# The binding interface of a minibinder for acireductone dioxygenase

The target is acireductone dioxygenase, an enzyme of methionine salvage, from an unclassified *Peniophora* fungus. Its site comprises a largely helical stretch of mixed charged and nonpolar residues, a neighbouring strand and a proline-bearing loop. All structures and changes in binding described here are computational predictions, unconfirmed by measurement.

Target sequence: MRARYFDPTAPGDQRAPHGSGRSVSLEHLKSIGAGYWSVPVDQPDWEDKINEVAKERGYKNRDVINVSKKGLGEAYEAKLKIFFEEHMHEDEEIRYVLEGSGYFDLRQHNGSDEEWIRVQVTPGDLLVVPAGIYHRFTLDEENRIKAMRLFKEEPKWTPHNRSTETDQNPFRLGYLESLKGAVSVA

Starting binder, 88 residues: GRRIRYDGEELEVNEQVLAYPNYENLSRRRFAQILVFFGIPLADITDEVWAEQQRRAAEARARGMPSDEFESAFYRWVAELRERARRR

Co-folded model of the target and the binder:
């Protein structure tokens, strides 16, 4: 996993690297509510390790999504559009990369500064995107990713695209409050 | 978004109908929205087509089919339905 601030002036479409020279540490990602585990897919016990994380965080269900032309067929372009719209969820988004790679862009909130952090994920990366954070997903230039999705018992998966209305969503407001250190969030 | 009238209800149809569905557990309304999104005429979304979706989902659950495999098979089946509809 590698994280850098997104460079909007770099050439190329959404799948181009857009990497600035400014690296983002795992500690900084954790400070904005992201979670991360490294569970290499070629370890014999990788599934046991995923099960331990799931138990610790209360993940009850899982499935697999294949973001590629083959996997999504006629839904491919529509799904890519949905994923790259800036949005939030009312539950955390948990993804374990099985194959391929991609970008999760996380919108940091640092007072009035809202830069994109581009997180490159590769096989063995388990990323947690917190509820209420504005984010988006895109493939990279390899044009596919296969990921396990993990869920709490009854996930609220509806994406809430960024808008003045979504800015007032209770989960958005709760997320922002958690960044102040005034909200007890485990 | 496009609006359709299905089973006595008015439903909106746009790409958002594809956001985060569990294809093994689609409601009949969401199933119809998805098929219309892919270009299946509303008249072709019959009780028989719905029953086939239910049968396919039940088989997938019984076999423990991975969700990405079911989703891929679903899209292939929708393409077949559209082709049949195009032929009359």
């Amino acid at each position: 996993m590698r994280a850098r601030y997104f460079d909007p002036t770099a050439p190329g479409d959404q799948r181009a690297p857009h990497g600035s020279g400014r690296s983002v540490s795992l500690e900084h990602l954790k400070s904005i509510g992201a979670g991360y585990w490294s569970v290499p897919v070629d370890q014999p016990d990788w599934e046991d390790k995923i099960n331990e994380v799931a138990k610790e965080r209360g993940y009850k269900n899982r499935d697999v999504i294949n973001v590629s032309k083959k996997g999504l067929g006629e839904a491919y372009e529509a799904k890519l559009k949905i994923f790259f719209e800036e949005h939030m969820h009312e539950d955390e988004e948990i993804r374990y990369v099985l194959e391929g790679s991609g970008y999760f862009d996380l919108r940091q909130h640092n007072g009035s500064d809202e830069e994109w952090i581009r997180v490159q994920v590769t096989p063995g990366d388990l990323l947690v995107v917190p509820a209420g954070i504005y984010h988006r997903f895109t493939l990279d230039e390899e044009n596919r990713i296969k990921a396990m999705r993990l869920f709490k018992e009854e996930p609220k998966w509806t994406p809430h695209n960024r808008s003045t209305e979504t800015d007032q969503n209770p989960f958005r407001l709760g997320y922002l409050e958690s960044l102040k250190g005034a909200v007890s969030v485990a | 978004g496009r609006r359709i009238r299905y089973d006595g209800e008015e439903l909106e149809v746009n790409e958002q109908v594809l956001a985060y569905p569990n294809y093994e557990n689609l409601s009949r309304r969401r199933f119809a929205q998805i098929l219309v999104f892919f270009g299946i005429p509303l008249a072709d979304i019959t009780d028989e087509v719905w029953a086939e979706q239910q049968r396919r989902a039940a088989e997938a659950r019984a076999r423990g089919m991975p969700s990405d495999e079911f989703e891929s098979a679903f899209y292939r089946w929708v393409a077949e339905l559209r082709e049949r509809a195009r032929r009359r």

The starting binder meets the site with a loop (around residues 15 to 19), helix 1 (Phe37 and Phe38) and helix 3 (Ser67 to Arg82). Each round makes substitutions in the baseline, the best design so far.

## The helical face of the target

Round 1 changes the binder's Glu15 to Asp, Ser67 to His, Tyr75 to Leu and Ala79 to Leu, which is predicted to leave it a poorer binder. In the baseline, Glu15 forms a salt bridge with target Lys81, Ser67 hydrogen-bonds to the backbone of target Val64, and Tyr75 rests on target Leu72 and Ala75. The variant cannot be placed reliably, so its contacts are unknown.

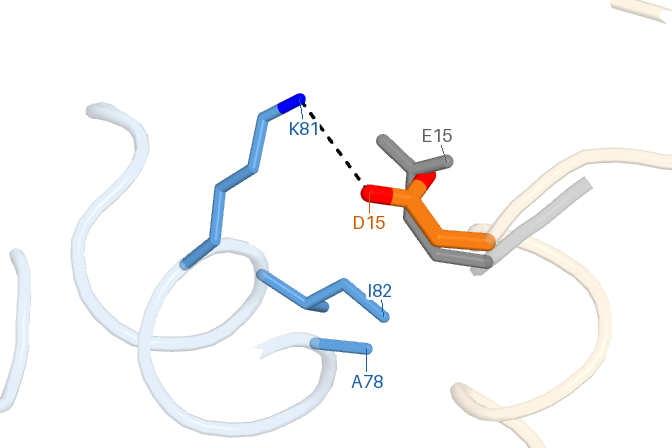
Glu15 to Asp beside target Ala78, Lys81 and Ile82, with the old side chain gray, the new one orange and target residues blue. Each close-up shows one of several predicted models, with close polar atoms joined by dashes; the text goes by what most predictions agree on, which may be fewer bonds.

In round 2, Glu15 to Trp, Gln16 to Ile, Tyr20 to Phe and Asp68 to Ile presumably make the binder far inferior to the baseline. The set strips out polar groups, including the acid paired with target Lys81 and the acid lying against target Val64 and Ile65. No dependable pose emerges, and the cause cannot be narrowed down.

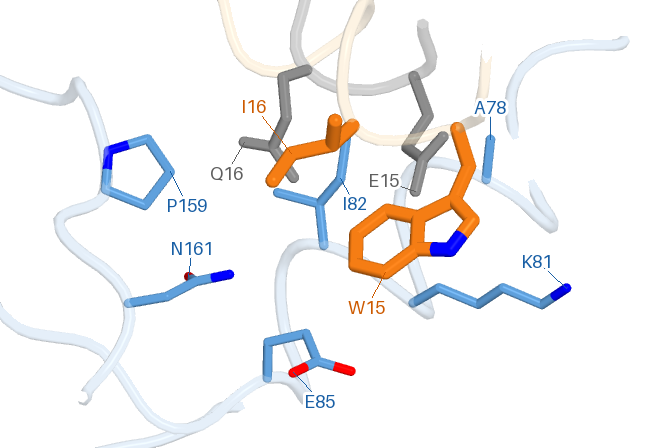
Glu15 to Trp and Gln16 to Ile near target Lys81, Ile82 and Pro159.

Once round 3 introduces Leu18 to Phe and Phe38 to Tyr, the predicted interaction weakens sharply. Both original side chains lie against target Ala75, with Leu18 also reaching Lys79 and Phe38 reaching Glu74. This close-fitting patch may lack room for larger groups, although the variant's position is too uncertain to tell.

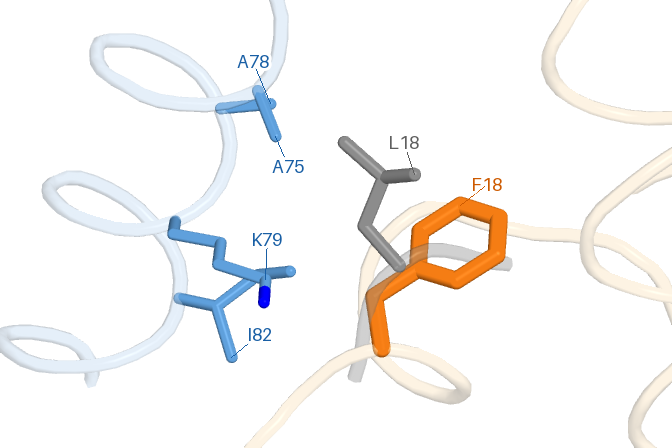
Leu18 to Phe among target Ala75, Ala78, Lys79 and Ile82.

Assuming the binder acquires Tyr75 to Leu alone, as in round 4, the complex is expected to be much less stable. No convincing pose remains. Leucine probably cannot replace the broad ring that covers target Leu72 and Ala75, which may also account for round 1.

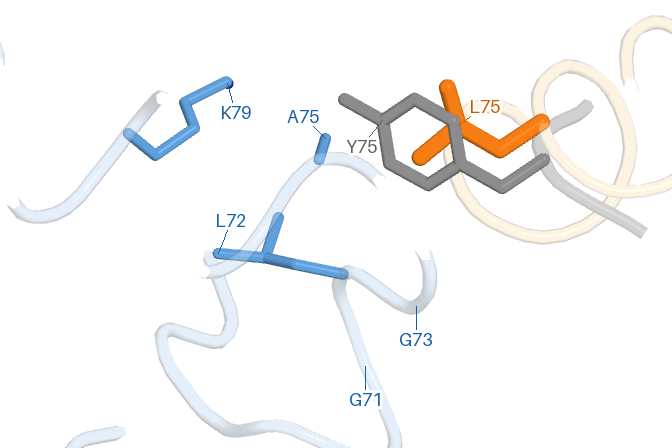
Tyr75 to Leu opposite target Gly71, Leu72 and Ala75.

## The surfaces around target Pro159 and Gly71

The round 5 variant, carrying Gln16 to Met and Glu24 to Phe, is predicted to bind far better than the baseline. Gln16 only grazes target Ile82 and Asn161, whereas the flexible, nonpolar methionine settles on the ring of Pro159. Position 24 makes no lasting contact in either form. Met16 offers the visible explanation, but the two are not tested separately, and both enter the baseline.

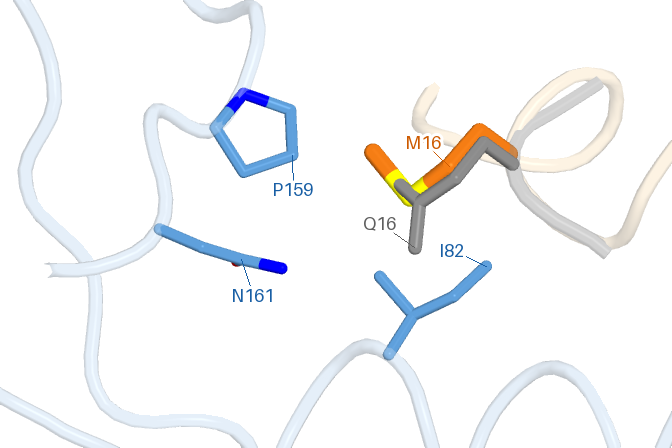
Gln16 to Met near target Ile82, Pro159 and Asn161.

Round 6 combines Glu15 to Ile, Asp68 to Asn, Ser72 to Tyr and Ala79 to Thr, and the modelled result is a poorer binder. Tyr72 gains packing on target Asn66, Gly71 and Leu72, plus a hydrogen bond to the Asn66 backbone. However, Ile15 loses the salt bridge to target Lys81, and Asn68 loses one that Asp68 makes with target Lys146 in this baseline. The binder's Met16 and Leu18 also lose their packing. These losses plausibly outweigh the gains.

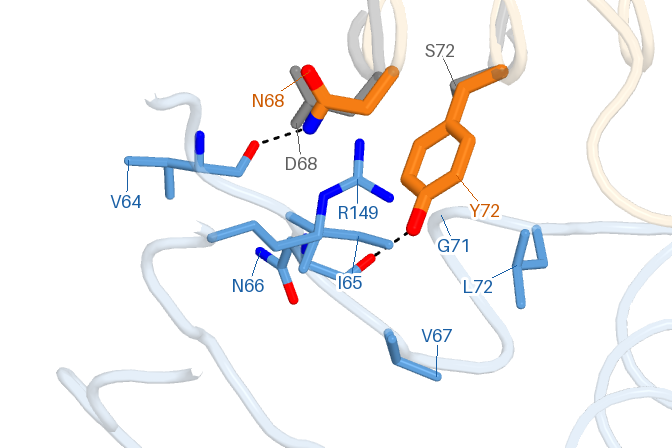
Asp68 to Asn and Ser72 to Tyr near target Val64, Asn66 and Leu72, with the old binder laid onto the new pose.

In round 7, Ser72 to Phe presumably makes the binder superior to the baseline, and it is carried forward. Serine scarcely reaches target Lys70 and Gly71 in the baseline, while phenylalanine covers Asn66, Gly71 and Leu72. Having no side chain, glycine likely leaves a surface on which a ring can lie. The binder's Asp68 also trades packing on target Ile65 for a hydrogen bond to Asn66.

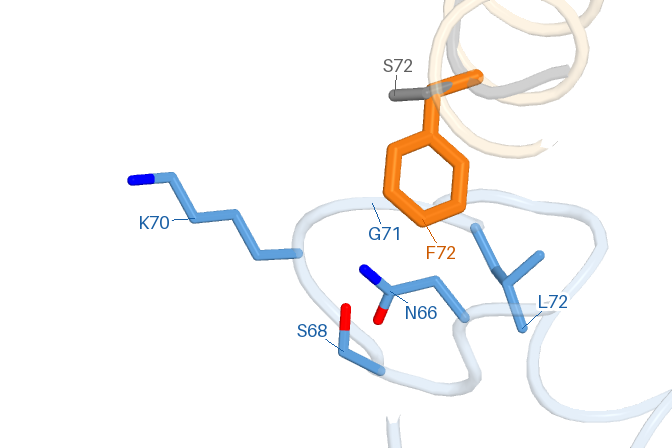
Ser72 to Phe beside target Asn66, Gly71 and Leu72.

With Glu15 to Ser, Leu18 to Ile, Glu71 to Lys and Phe72 to Tyr in round 8, the computed interaction weakens greatly. The variant has no reliable pose. Two acids that pair with target lysines are gone, and the binder's new Lys71 would face the like charge of target Lys79. Repulsion is plausible, but any of the four substitutions could contribute.

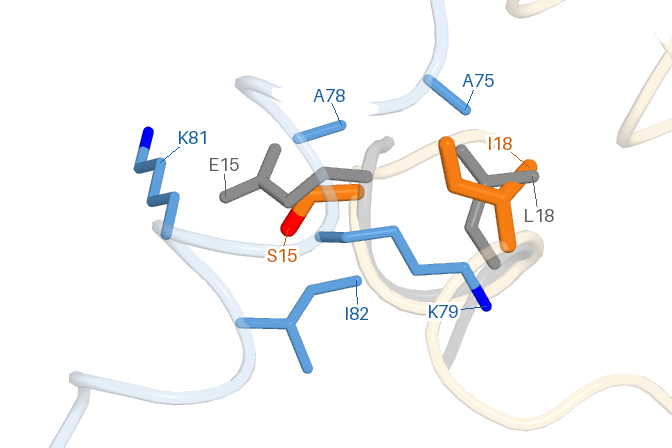
Glu15 to Ser and Leu18 to Ile near target Ala75, Lys79 and Lys81, with the variant laid onto the earlier design's pose.

## Helix 3 and the target strand

If the binder takes on Ala79 to Pro in round 9, the complex is predicted to be much less stable. The alanine has no steady contact, and proline merely brushes target Glu74. Further along helix 3, however, Asp68 loses its backbone hydrogen bond with target Val64. Proline lacks the amide hydrogen a helix needs, so it probably distorts this contact-rich segment.

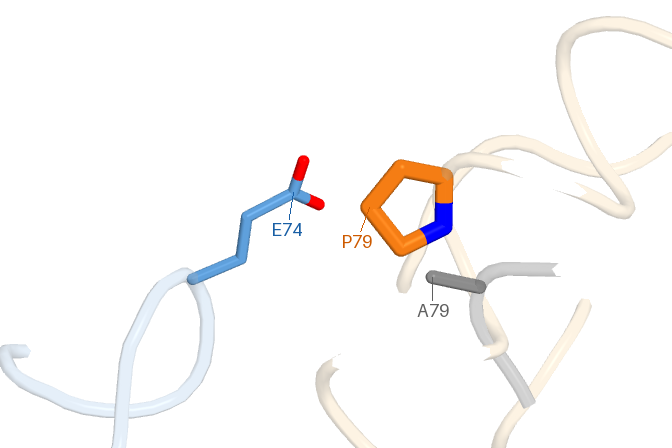
Ala79 to Pro near target Glu74.

Round 10 pairs Glu15 to Ile with Asp68 to Ser, giving a far worse predicted binder than the baseline. Ile15 packs on target Ala78, Lys81 and Ile82 but cannot form the salt bridge. Ser68 hydrogen-bonds to the backbone of target Val64 and touches Ile65, yet gives up Asn66, while the binder's Ser67 shifts its hydrogen bond from Val64 to Asp63. As in round 6, both acids disappear together, so their contributions cannot be separated.

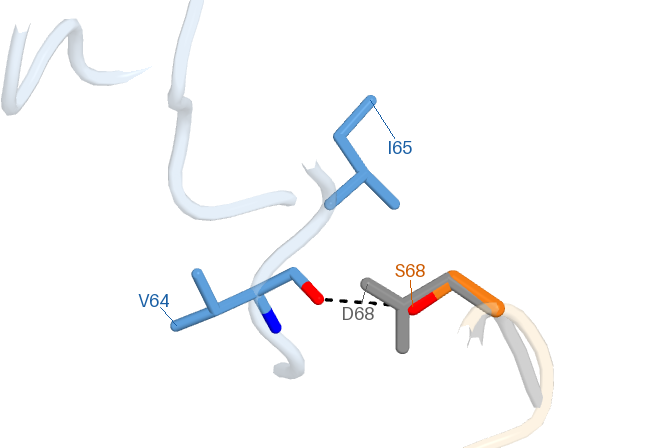
Asp68 to Ser beside target Val64 and Ile65, with the old binder laid onto the new pose.

In round 11, Phe38 to Gln and Phe72 to Thr are predicted to leave a much poorer binder. One ring had covered target Glu74 and Ala75, the other Asn66, Gly71 and Leu72. Smaller, polar replacements probably bury too little of these surfaces, and no trustworthy pose is found.

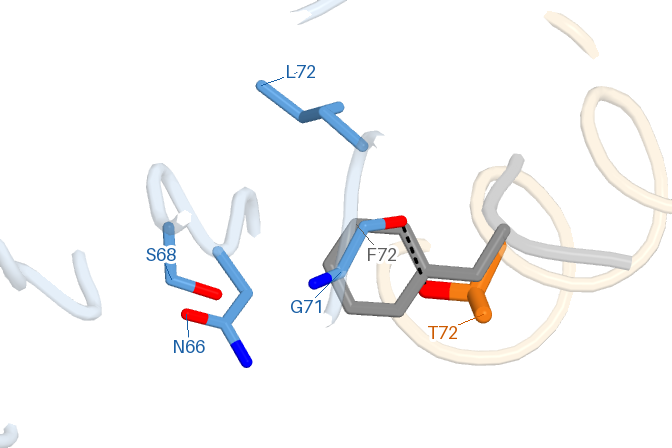
Phe72 to Thr opposite target Asn66, Gly71 and Leu72.

## The binder's loop and its surroundings

Val17 to Ala, in round 12, presumably leaves binding about on par with the baseline. Neither side chain holds a contact with the target, which fits the indifference to size. The baseline keeps valine.

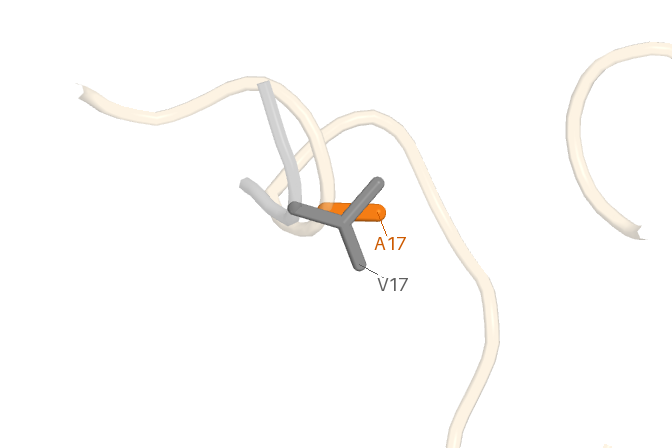
Val17 to Ala, with no target residue close enough to be drawn.

After Tyr20 to Asp in round 13, the modelled interaction persists essentially unaltered. Tyrosine lies against target His89, Trp157 and Pro159. Aspartate retains Trp157 and adds packing and a hydrogen bond with Thr158, which may compensate for the missing ring. Tyrosine stays in the baseline.

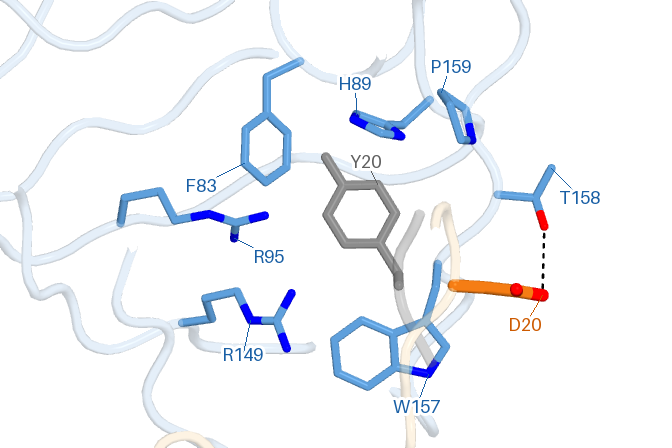
Tyr20 to Asp near target His89, Trp157, Thr158 and Pro159.

Should the binder acquire round 14's Glu15 to Tyr, Val17 to Ala, Ala32 to Val and Phe37 to Tyr, the complex is expected to be more stable. Tyr15 gives up the salt bridge but packs on target Lys81, Ile82 and Glu85, and hydrogen-bonds to Glu85. Positions 17 and 32 remain out of steady contact, and Tyr37 only skims target Ala78, on which Phe37 had packed. Tyr15 is a plausible source of the gain, though it is not isolated. All four are carried forward.

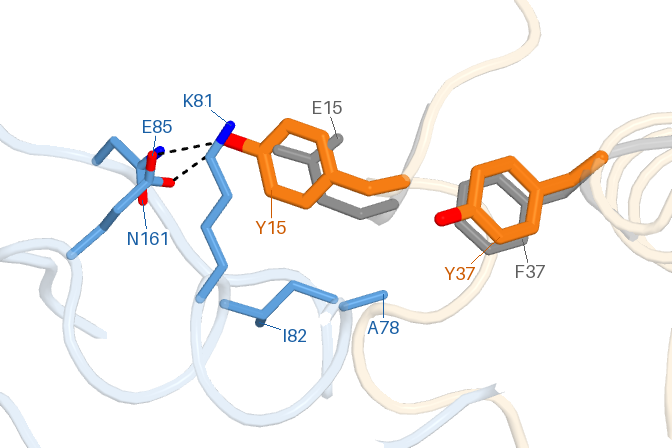
Glu15 to Tyr and Phe37 to Tyr near target Ala78, Lys81, Ile82 and Glu85.

The round 15 variant, with Tyr20 to Leu and Glu71 to Leu, is predicted to bind far worse than the baseline, which therefore stands. Leu20 abandons target Phe83, His89, Trp157 and Pro159, showing only a backbone hydrogen bond to Lys79. Leu71 loses the salt bridge to that lysine, and the binder's Asp68 loses its hydrogen bond to target Asn66. A few contacts appear elsewhere, apparently without compensating. Since position 20 tolerates aspartate, the lost salt bridge is suspect, but leucine may also suit position 20 poorly.

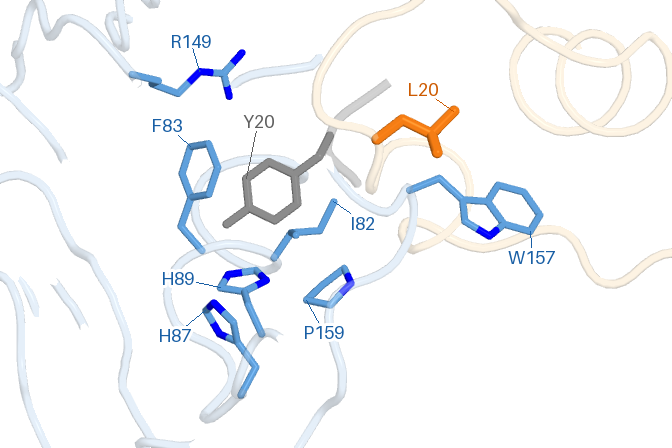
Tyr20 to Leu near target Phe83, His89, Trp157 and Pro159.

## What the target asks of a binder

The best design is that of round 14, which has a confidently modelled interface and is predicted to bind far better than the start. It carries Tyr15, Met16, Ala17, Phe24, Val32, Tyr37 and Phe72 as new residues.

Final binder: GRRIRYDGEELEVNYMALAYPNYFNLSRRRFVQILVYFGIPLADITDEVWAEQQRRAAEARARGMPSDEFEFAFYRWVAELRERARRR

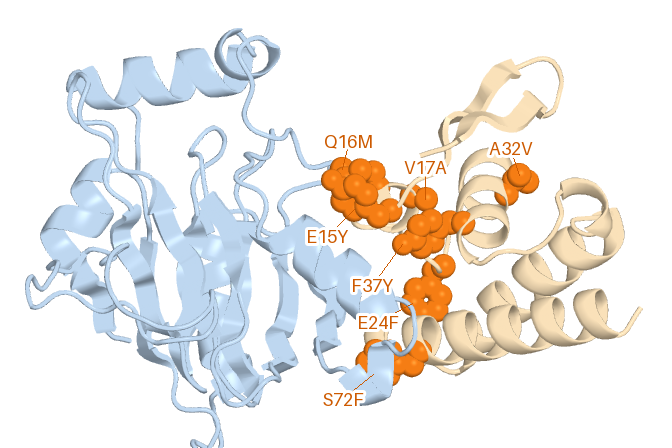
The final complex, with the target pale blue, the binder pale orange and side chains that differ from the start as orange spheres.

The predictions favor aromatic rings at binder positions 72 and 75, covering the target around Gly71, Leu72 and Ala75. These preferences rest on single substitutions. Evidence from combined substitutions supports keeping Leu18 and Phe38 against target Ala75, Glu71 opposite target Lys79, and Ser67 and Asp68 along the target strand. Binder Ala19, on target Ile82 and Pro159, and Arg82, paired with target Glu74, also contribute contacts but are never varied.

In the binder's loop, the favored design has methionine at 16 and a tyrosine at 15 that both packs and hydrogen-bonds. Position 20 accepts tyrosine or aspartate, and position 17 valine or alanine. The predictions argue against proline within helix 3 and against shrinking the interface rings at 38, 72 and 75. More tentatively, they disfavor crowding target Ala75 or removing the acids at binder positions 68 and 71.